# Mutations in a minibinder directed at a bacterial phosphatase-family protein

The target is a bacterial protein containing a phosphatidic acid phosphatase type 2/haloperoxidase domain. Its site comprises a helical surface of aromatic, aliphatic and basic residues, together with a loop near the C terminus.

Target sequence: METLLDYDRSLFYFLNAVFTNPVFDAVMPFVTDKANFLEIILLSWFAIFTLTGVKGRKTALILLVIVLISDQTTNLLKELFHRIRPCTALSDVRLLVGCGDSYSFPSNHATNIFATMLYLSYKYRMLSPLFIAIALTVAYSRVYVGVHYPLDITGGAVLGAGISFVAVTAERKLLPEQKMRGTD

Starting 70-residue binder: DHEEMKLAFVIFLLIQIPKNRWEMRETRRELREARERGADEDEIERLENHLKDLEDADRMMIMMVFITLA

The two are predicted to dock like this:
Amino acid sequence: METLLDYDRSLFYFLNAVFTNPVFDAVMPFVTDKANFLEIILLSWFAIFTLTGVKGRKTALILLVIVLISDQTTNLLKELFHRIRPCTALSDVRLLVGCGDSYSFPSNHATNIFATMLYLSYKYRMLSPLFIAIALTVAYSRVYVGVHYPLDITGGAVLGAGISFVAVTAERKLLPEQKMRGTD
Amino acid sequence: DHEEMKLAFVIFLLIQIPKNRWEMRETRRELREARERGADEDEIERLENHLKDLEDADRMMIMMVFITLA
Repeated sequence: METLLDYDRSLFYFLNAVFTNPVFDAVMPFVTDKANFLEIILLSWFAIFTLTGVKGRKTALILLVIVLISDQTTNLLKELFHRIRPCTALSDVRLLVGCGDSYSFPSNHATNIFATMLYLSYKYRMLSPLFIAIALTVAYSRVYVGVHYPLDITGGAVLGAGISFVAVTAERKLLPEQKMRGTD
Repeated sequence: DHEEMKLAFVIFLLIQIPKNRWEMRETRRELREARERGADEDEIERLENHLKDLEDADRMMIMMVFITLA
């Protein structure tokens, strides 16, 4: 355990304070703030709901359930682990955004973005590279701006993948979609 | 802001539920007519799957209204 946490802090320092550049300093605070993308997120959700048929209605509604479960699960785990954020626990952090008051592990941003983007990757396979790139970029931004450790991001990604997997499995069992045989 | 977004979402769903139920009735009619004329198994299956998708969406929208108002 001590060795893992030492590597985690060392990787945090490298990504936050060493592997930096002026472009990332400008871009990462923008990328990490979901308020900057609220309109795009809402428009995308409504587009999926209204423009892609009844299967899109189901997809859009499942995305909302995924986010609700992701937030609830993340908040529960934060209260179990009580990990203190780097911006609070360490004195030499490059902090590019507000620190926040919640516990560090697991990252809400990482869990939410991986759960939703991996589910969308399952539903819209041709766009998988875009969805995975979005998830990786948002997750990376949390370490870069100084508010999460890499392990918080990894834990969030694993949790988000698990939530996505459960949602896909539950969808297949409870809300099955018929697939035309031989169309692929 | 938060309460306004919740209200807007509920109103959106209350508009979408009747539209989805109209599609359900229309699909049920189409399915009956296809069965009566002896349509092939592929057409029947497509209609049955479409109806099931609409029924799933109906249940999910009702659940989301309940969740939002709780």

Initially, binder helix 1 sets Phe9 and Phe12 against the target's aromatic patch. On binder helix 2, Asp53 and Asp56 form salt bridges with target Lys58, while methionines cover target Leu61, Ile62 and Leu64. All structures and binding effects are computed rather than measured, and may be mistaken. Every mutation is in the binder, and each candidate is compared with the parent, the best design so far.

1. With Phe9→Met, Phe12→Tyr, Asn20→Pro and Asn49→Arg, predicted binding falls sharply. The candidate has no reliable pose. In the parent, both phenylalanines touch target Trp45, and binder Asn20 hydrogen-bonds to target Arg57. Altered aromatic packing or a proline within helix 1 could be responsible.

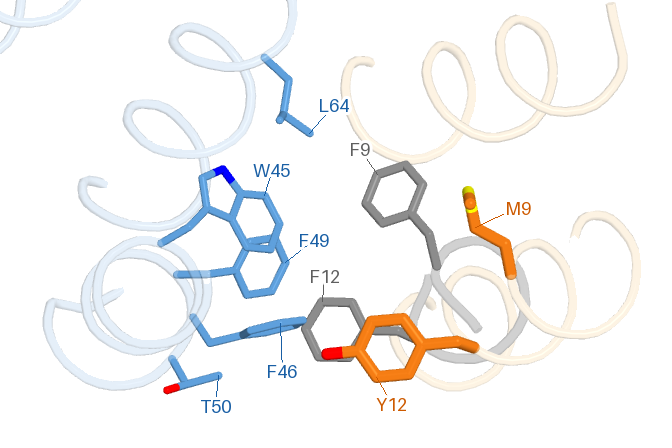
Phe12→Tyr and Phe9→Met are overlaid on the parent pose near target Trp45, Phe46, Phe49 and Leu64, with old side chains gray, new ones orange and target residues blue. In every panel, a dashed line is a polar contact in that particular model; the text goes by what most predictions agree on, which may be fewer bonds.

2. Swap in Ile11→Arg, Gln16→Glu, Leu54→Met and Asp56→Gln, and the design ends up a much weaker binder in the prediction. Its placement is uncertain, but neutral glutamine cannot preserve the salt bridge from binder Asp56 to target Lys58, and glutamate would bring charge beside target Phe49.

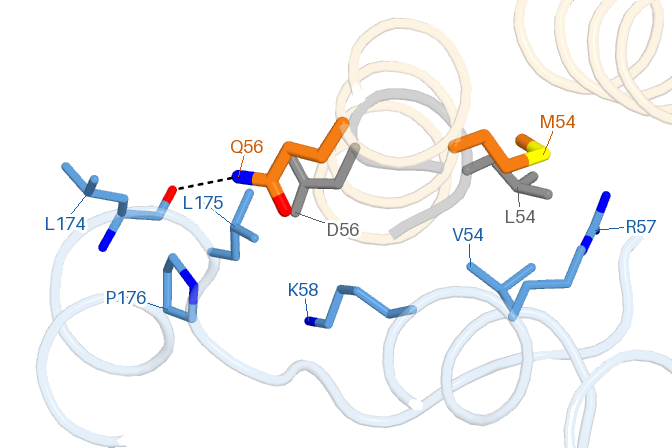
Asp56→Gln and Leu54→Met are shown with target Val54, Lys58 and Leu175.

3. Carrying Lys19→Leu, Asn20→Gln, Glu30→Lys and Arg59→Met, the binder is predicted to be severely impaired relative to the parent. Of these binder residues, only Asn20 has a steady contact, its hydrogen bond to target Arg57. A longer amide might disturb it, but without a dependable pose the cause remains open.

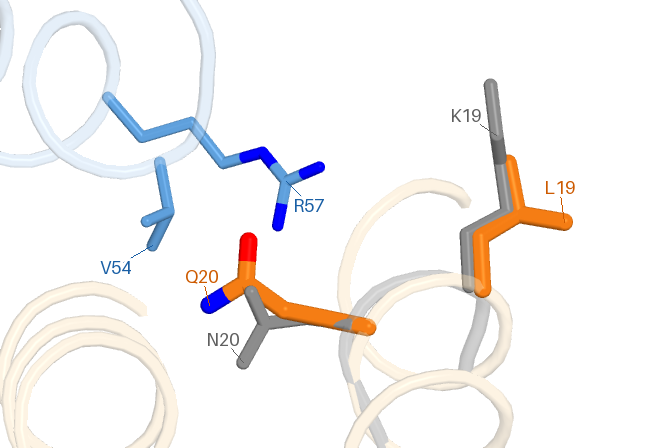
Asn20→Gln and Lys19→Leu are overlaid on the parent pose near target Val54 and Arg57.

4. Gln16→Val and Met63→Phe are expected to render the binder less potent. In the parent, the glutamine rests against target Phe49 and the methionine grazes target Val65. The new arrangement is unresolved, though valine's short reach and poor helix propensity may contribute.

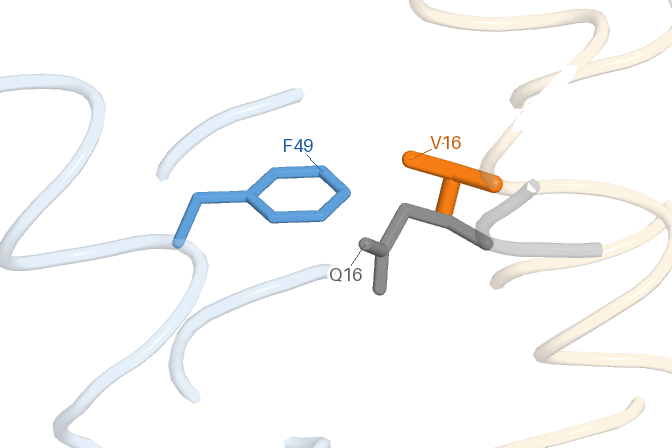
Gln16→Val is shown with target Phe49.

5. In the candidate with Glu45→Gln and Arg59→Ile, the modelled interaction is greatly weakened. No clear binding mode emerges. Binder Glu45 only brushes target Gln178 and binder Arg59 has no steady partner, so the contacts do not explain the loss.

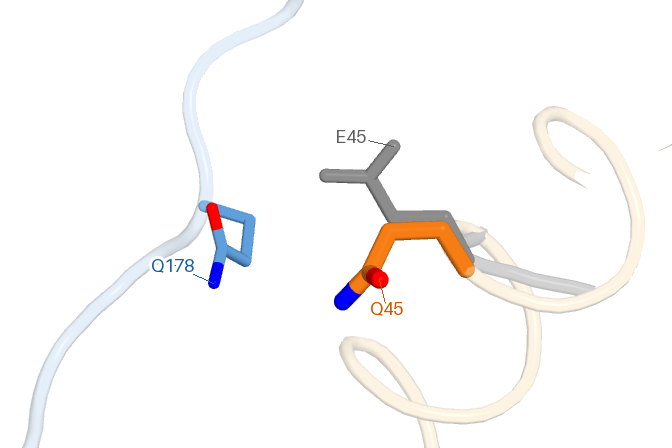
Glu45→Gln is overlaid on the parent pose beside target Gln178.

6. With Ile15→Thr, Gln16→Glu, Asp56→Gln and Ile62→Val, computed binding drops steeply. The pose is again uncertain. Binder positions 15 and 62 lack steady contacts, and the other two mutations recur from candidate 2. Charge near target Phe49 and loss of the bridge to target Lys58 remain plausible but inseparable causes.

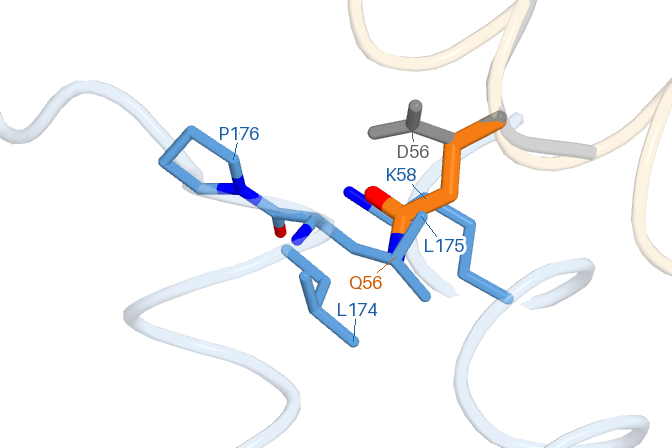
Asp56→Gln is overlaid on the parent pose near target Lys58 and Leu175.

7. Introducing His50→Lys and Met64→Leu yields a weaker predicted binder. The original side chains lie against target Val54 and Leu64, respectively, and their replacements cannot be placed reliably. Lysine may be unwelcome near this basic stretch, or branched leucine may fit less readily than flexible methionine.

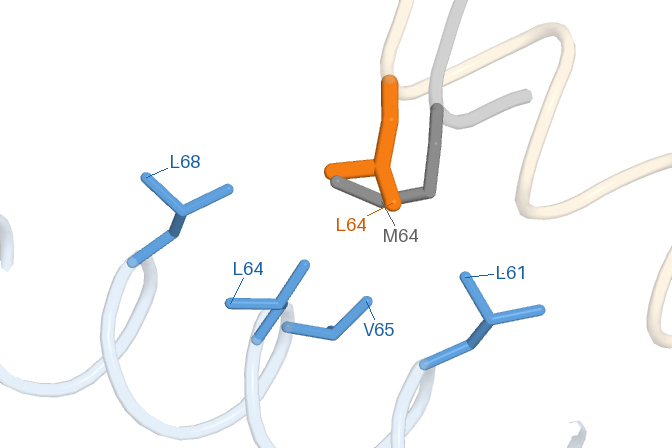
Met64→Leu is shown with target Leu61, Leu64, Val65 and Leu68.

8. Carrying Phe12→Ile and Ala57→Gly, the binder is greatly impaired in predicted binding. It finds no well-defined pose. Isoleucine probably cannot span target Trp45, Phe46, Phe49 and Thr50 as the phenyl ring does. Glycine also removes a lightly contacting methyl group and may loosen binder helix 2.

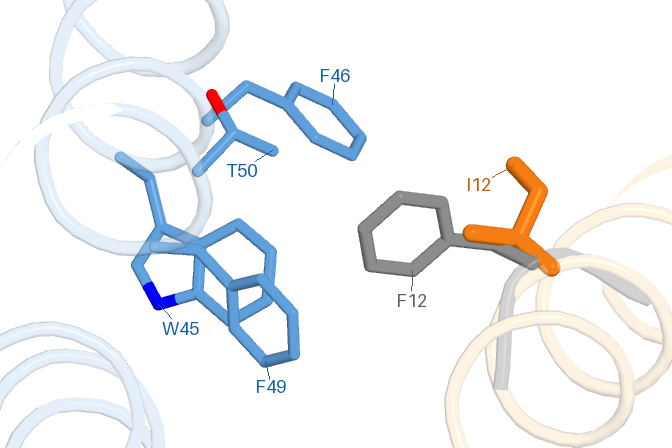
Phe12→Ile is overlaid on the parent pose among target Trp45, Phe46, Phe49 and Thr50.

9. Phe12→Leu, Asn49→His, Met60→Phe and Met61→Asn are predicted to make the binder far less potent. The complex is poorly defined, but two nonpolar patches are plausibly disturbed. Binder position 12 loses its ring, and the two methionines on target Leu61 give way to one rigid and one polar side chain.

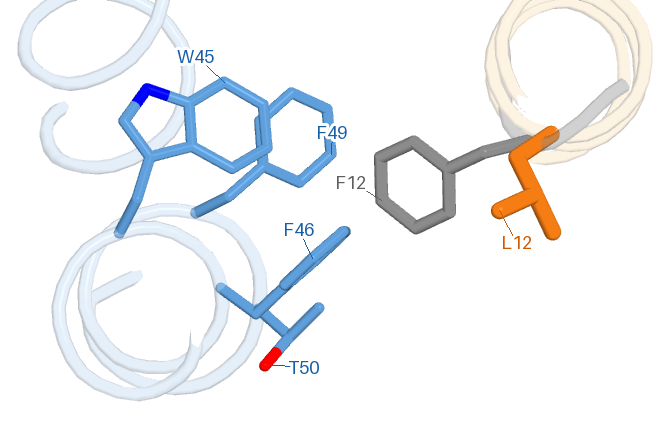
Phe12→Leu is overlaid on the parent pose among target Trp45, Phe46, Phe49 and Thr50.

10. In the candidate with Glu45→Met and Ala57→Leu, the modelled interaction is greatly strengthened. Where alanine scarcely reaches the surface, leucine nestles against target Val54, Arg57 and Lys58, probably exploiting the nonpolar stems of the basic side chains. The methionine only skims target Gln178 and Lys179, so leucine is the likelier contributor, although neither is tested alone. Binder Met60 gains contact with target Lys58, while the losses include binder Asn20's hydrogen bond to target Arg57. Both mutations are carried forward.

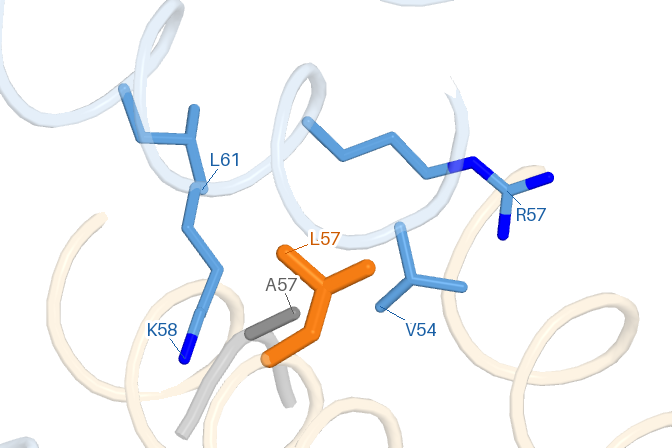
Ala57→Leu is shown with target Val54, Arg57, Lys58 and Leu61.

11. With Asp1→Ser, Gln16→Tyr, Asp56→Glu and Met63→Ala, predicted binding goes up. Tyrosine keeps the contact with target Phe49, which may prefer an aromatic partner, and glutamate retains the bridge to target Lys58. The other two positions lack steady contacts. Binder Asn49 and Asp53 gain hydrogen bonds to the target's Lys179 backbone and Gln178, respectively, while binder Glu23 loses its bridge to target Arg57. This candidate becomes the parent.

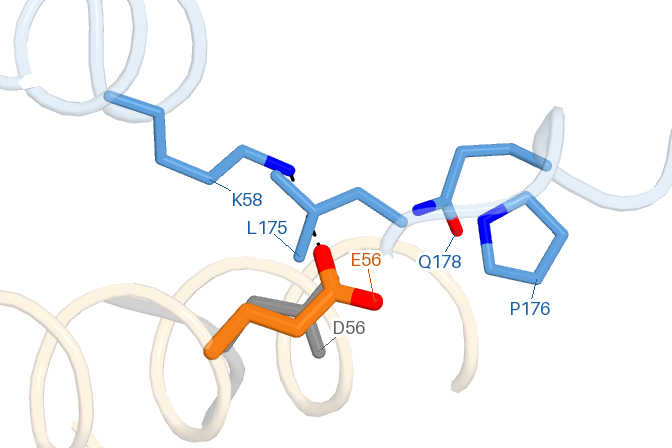
Asp56→Glu is shown with target Lys58, Leu175 and Gln178.

12. Swap in Asn49→Asp and Glu56→Leu, and the expected result is a much weaker binder. Aspartate loses the hydrogen bond to the target Lys179 backbone and sits near acidic target Glu177. Leucine reaches target Leu174 but forfeits the bridge to target Lys58. Contacts regained elsewhere apparently do not compensate.

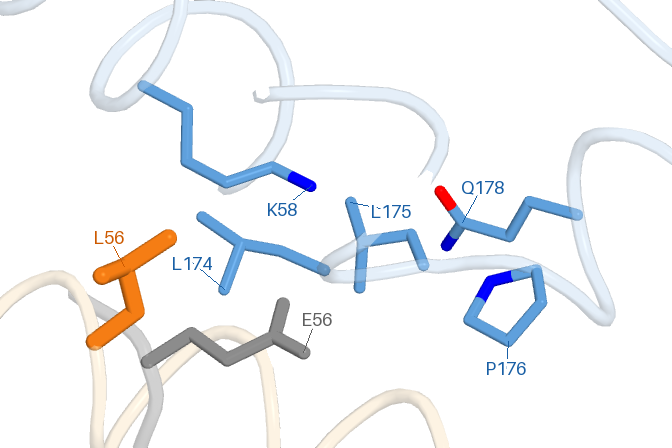
Glu56→Leu is shown with target Lys58, Leu174 and Leu175.

13. Carrying Asp42→Glu, Met45→His, Glu48→Ser and Ile67→Lys, the binder is severely impaired in computed binding. No trustworthy pose results. In the parent, binder Asp42 pairs with target Arg181, and binder Met45 lies against target Lys179 and Met180. These loop contacts may suffer, and lysine would also add charge near target Leu68.

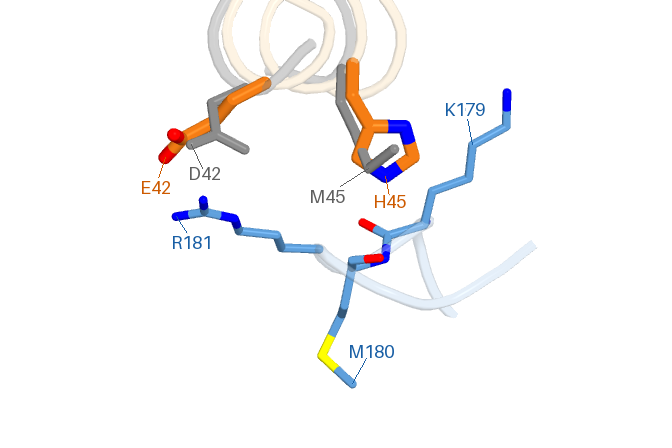
Met45→His and Asp42→Glu are overlaid on the parent pose beside target Lys179, Met180 and Arg181.

14. Pro18→Ala and Arg59→Met are expected to render the binder more potent. Neither position steadily touches the target before or after. Removing proline may regularize helix 1, but its effect is not isolated from that of Arg59→Met, which also occurs in candidate 3. Both mutations pass into the parent.

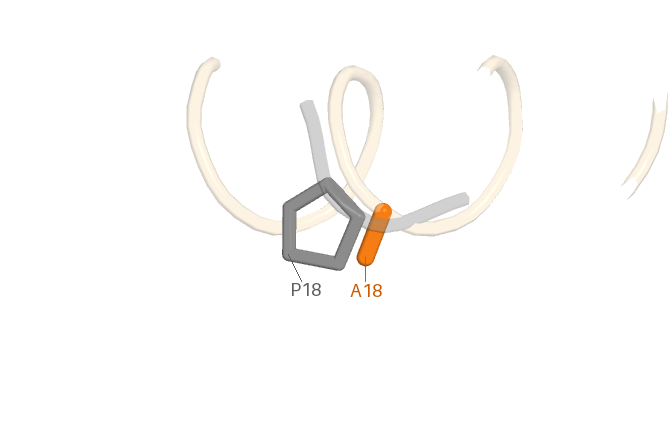
Pro18→Ala is shown, with no target residue close enough to draw.

15. In the candidate with Ile11→Arg and Trp22→Lys, the modelled interaction is roughly preserved. Neither position engages the target in either design, which may explain why charge is tolerated. The parent is retained.

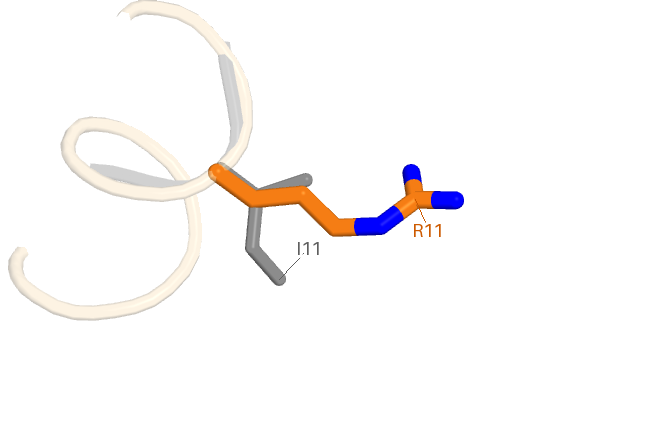
Ile11→Arg is shown, with no target residue nearby.

16. With Phe9→Met and Tyr16→Lys, predicted binding goes down sharply. The candidate cannot be positioned with confidence. It lacks both the ring against target Trp45 and Leu64 and the ring against target Phe49 and Arg57, and that arginine may repel the new lysine.

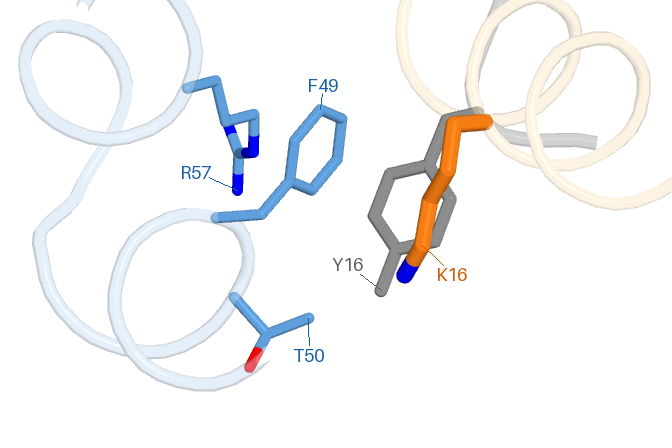
Tyr16→Lys is shown with target Phe49, Thr50 and Arg57.

17. Introducing Phe9→Tyr, Asp42→Glu, Asn49→Gln and Lys52→Arg leaves a far weaker predicted binder. Tyrosine keeps target Leu64 but loses target Trp45, and glutamate touches target Met180 instead of pairing with target Arg181. Glutamine shifts the backbone hydrogen bond from target Lys179 to Gln178, to which the new arginine also bonds. Binder Asp53 loses a bridge to target Lys55. Even conservative changes thus appear able to upset the geometry.

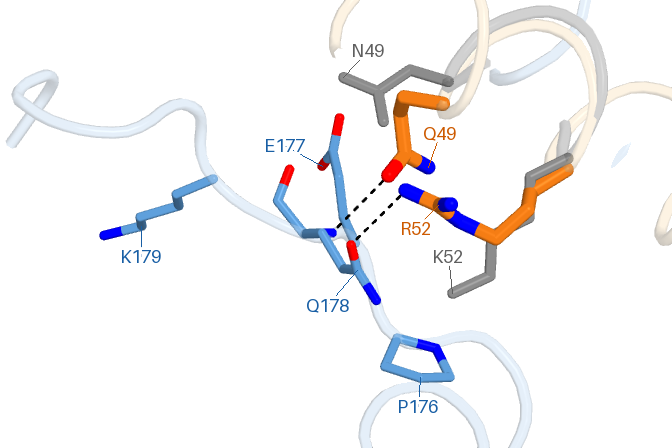
Asn49→Gln and Lys52→Arg are shown with target Pro176, Glu177, Gln178 and Lys179.

18. Carrying Glu30→Gln and Val65→Ile, the binder is essentially unchanged in predicted binding. Both are mild substitutions at positions without steady target contact, and neither is kept.

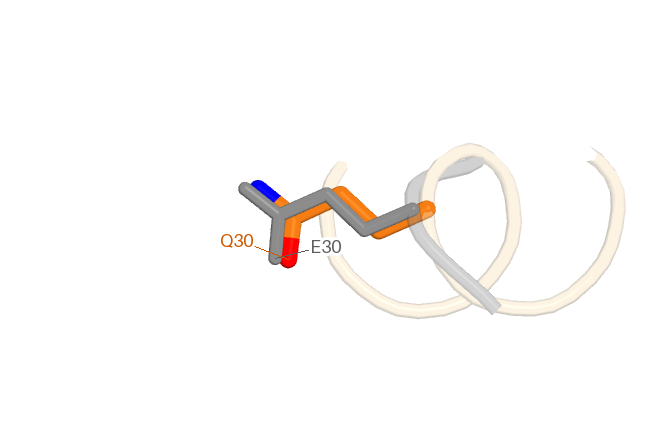
Glu30→Gln is shown, with no target residue in range.

The best design overall is candidate 14, which is predicted to bind far better than the starting binder. It carries Asp1→Ser, Gln16→Tyr, Pro18→Ala, Glu45→Met, Asp56→Glu, Ala57→Leu, Arg59→Met and Met63→Ala.

Final sequence: SHEEMKLAFVIFLLIYIAKNRWEMRETRRELREARERGADEDEIMRLENHLKDLEELDMMMIAMVFITLA

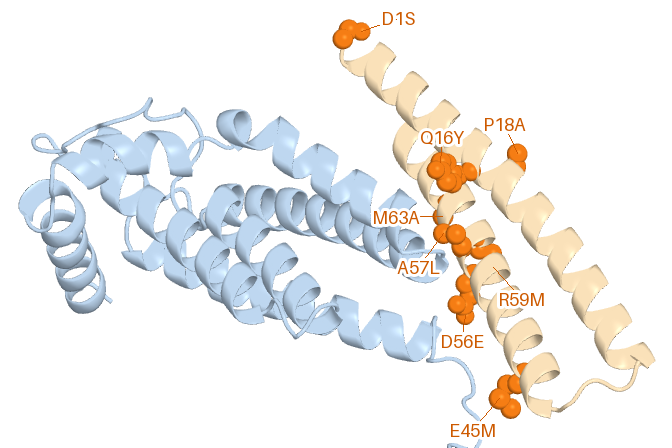
The final complex has the target in pale blue, the binder in pale orange and the side chains that differ from the start as orange spheres.

On binder helix 1, the predictions favor aromatic side chains: Phe9, Phe12 and Tyr16 together cover target Trp45, Phe46 and Phe49. On binder helix 2, they favor nonpolar Leu54, Leu57, Met60 and Met64 along the target surface from Val54 to Leu64, with acidic binder residues at 53 and 56 paired with target Lys58. The target's terminal loop appears best served by the binder's short Asp42 and Asn49, which supply a salt bridge and a backbone hydrogen bond, with Met45 packing between them.

The predictions disfavor removing the aromatic rings, placing charge at binder position 16, neutralizing position 56 or lengthening positions 42 and 49. Away from the interface, they are consistent with avoiding proline in the helices. Because every candidate combines mutations, each single-position preference remains an inference.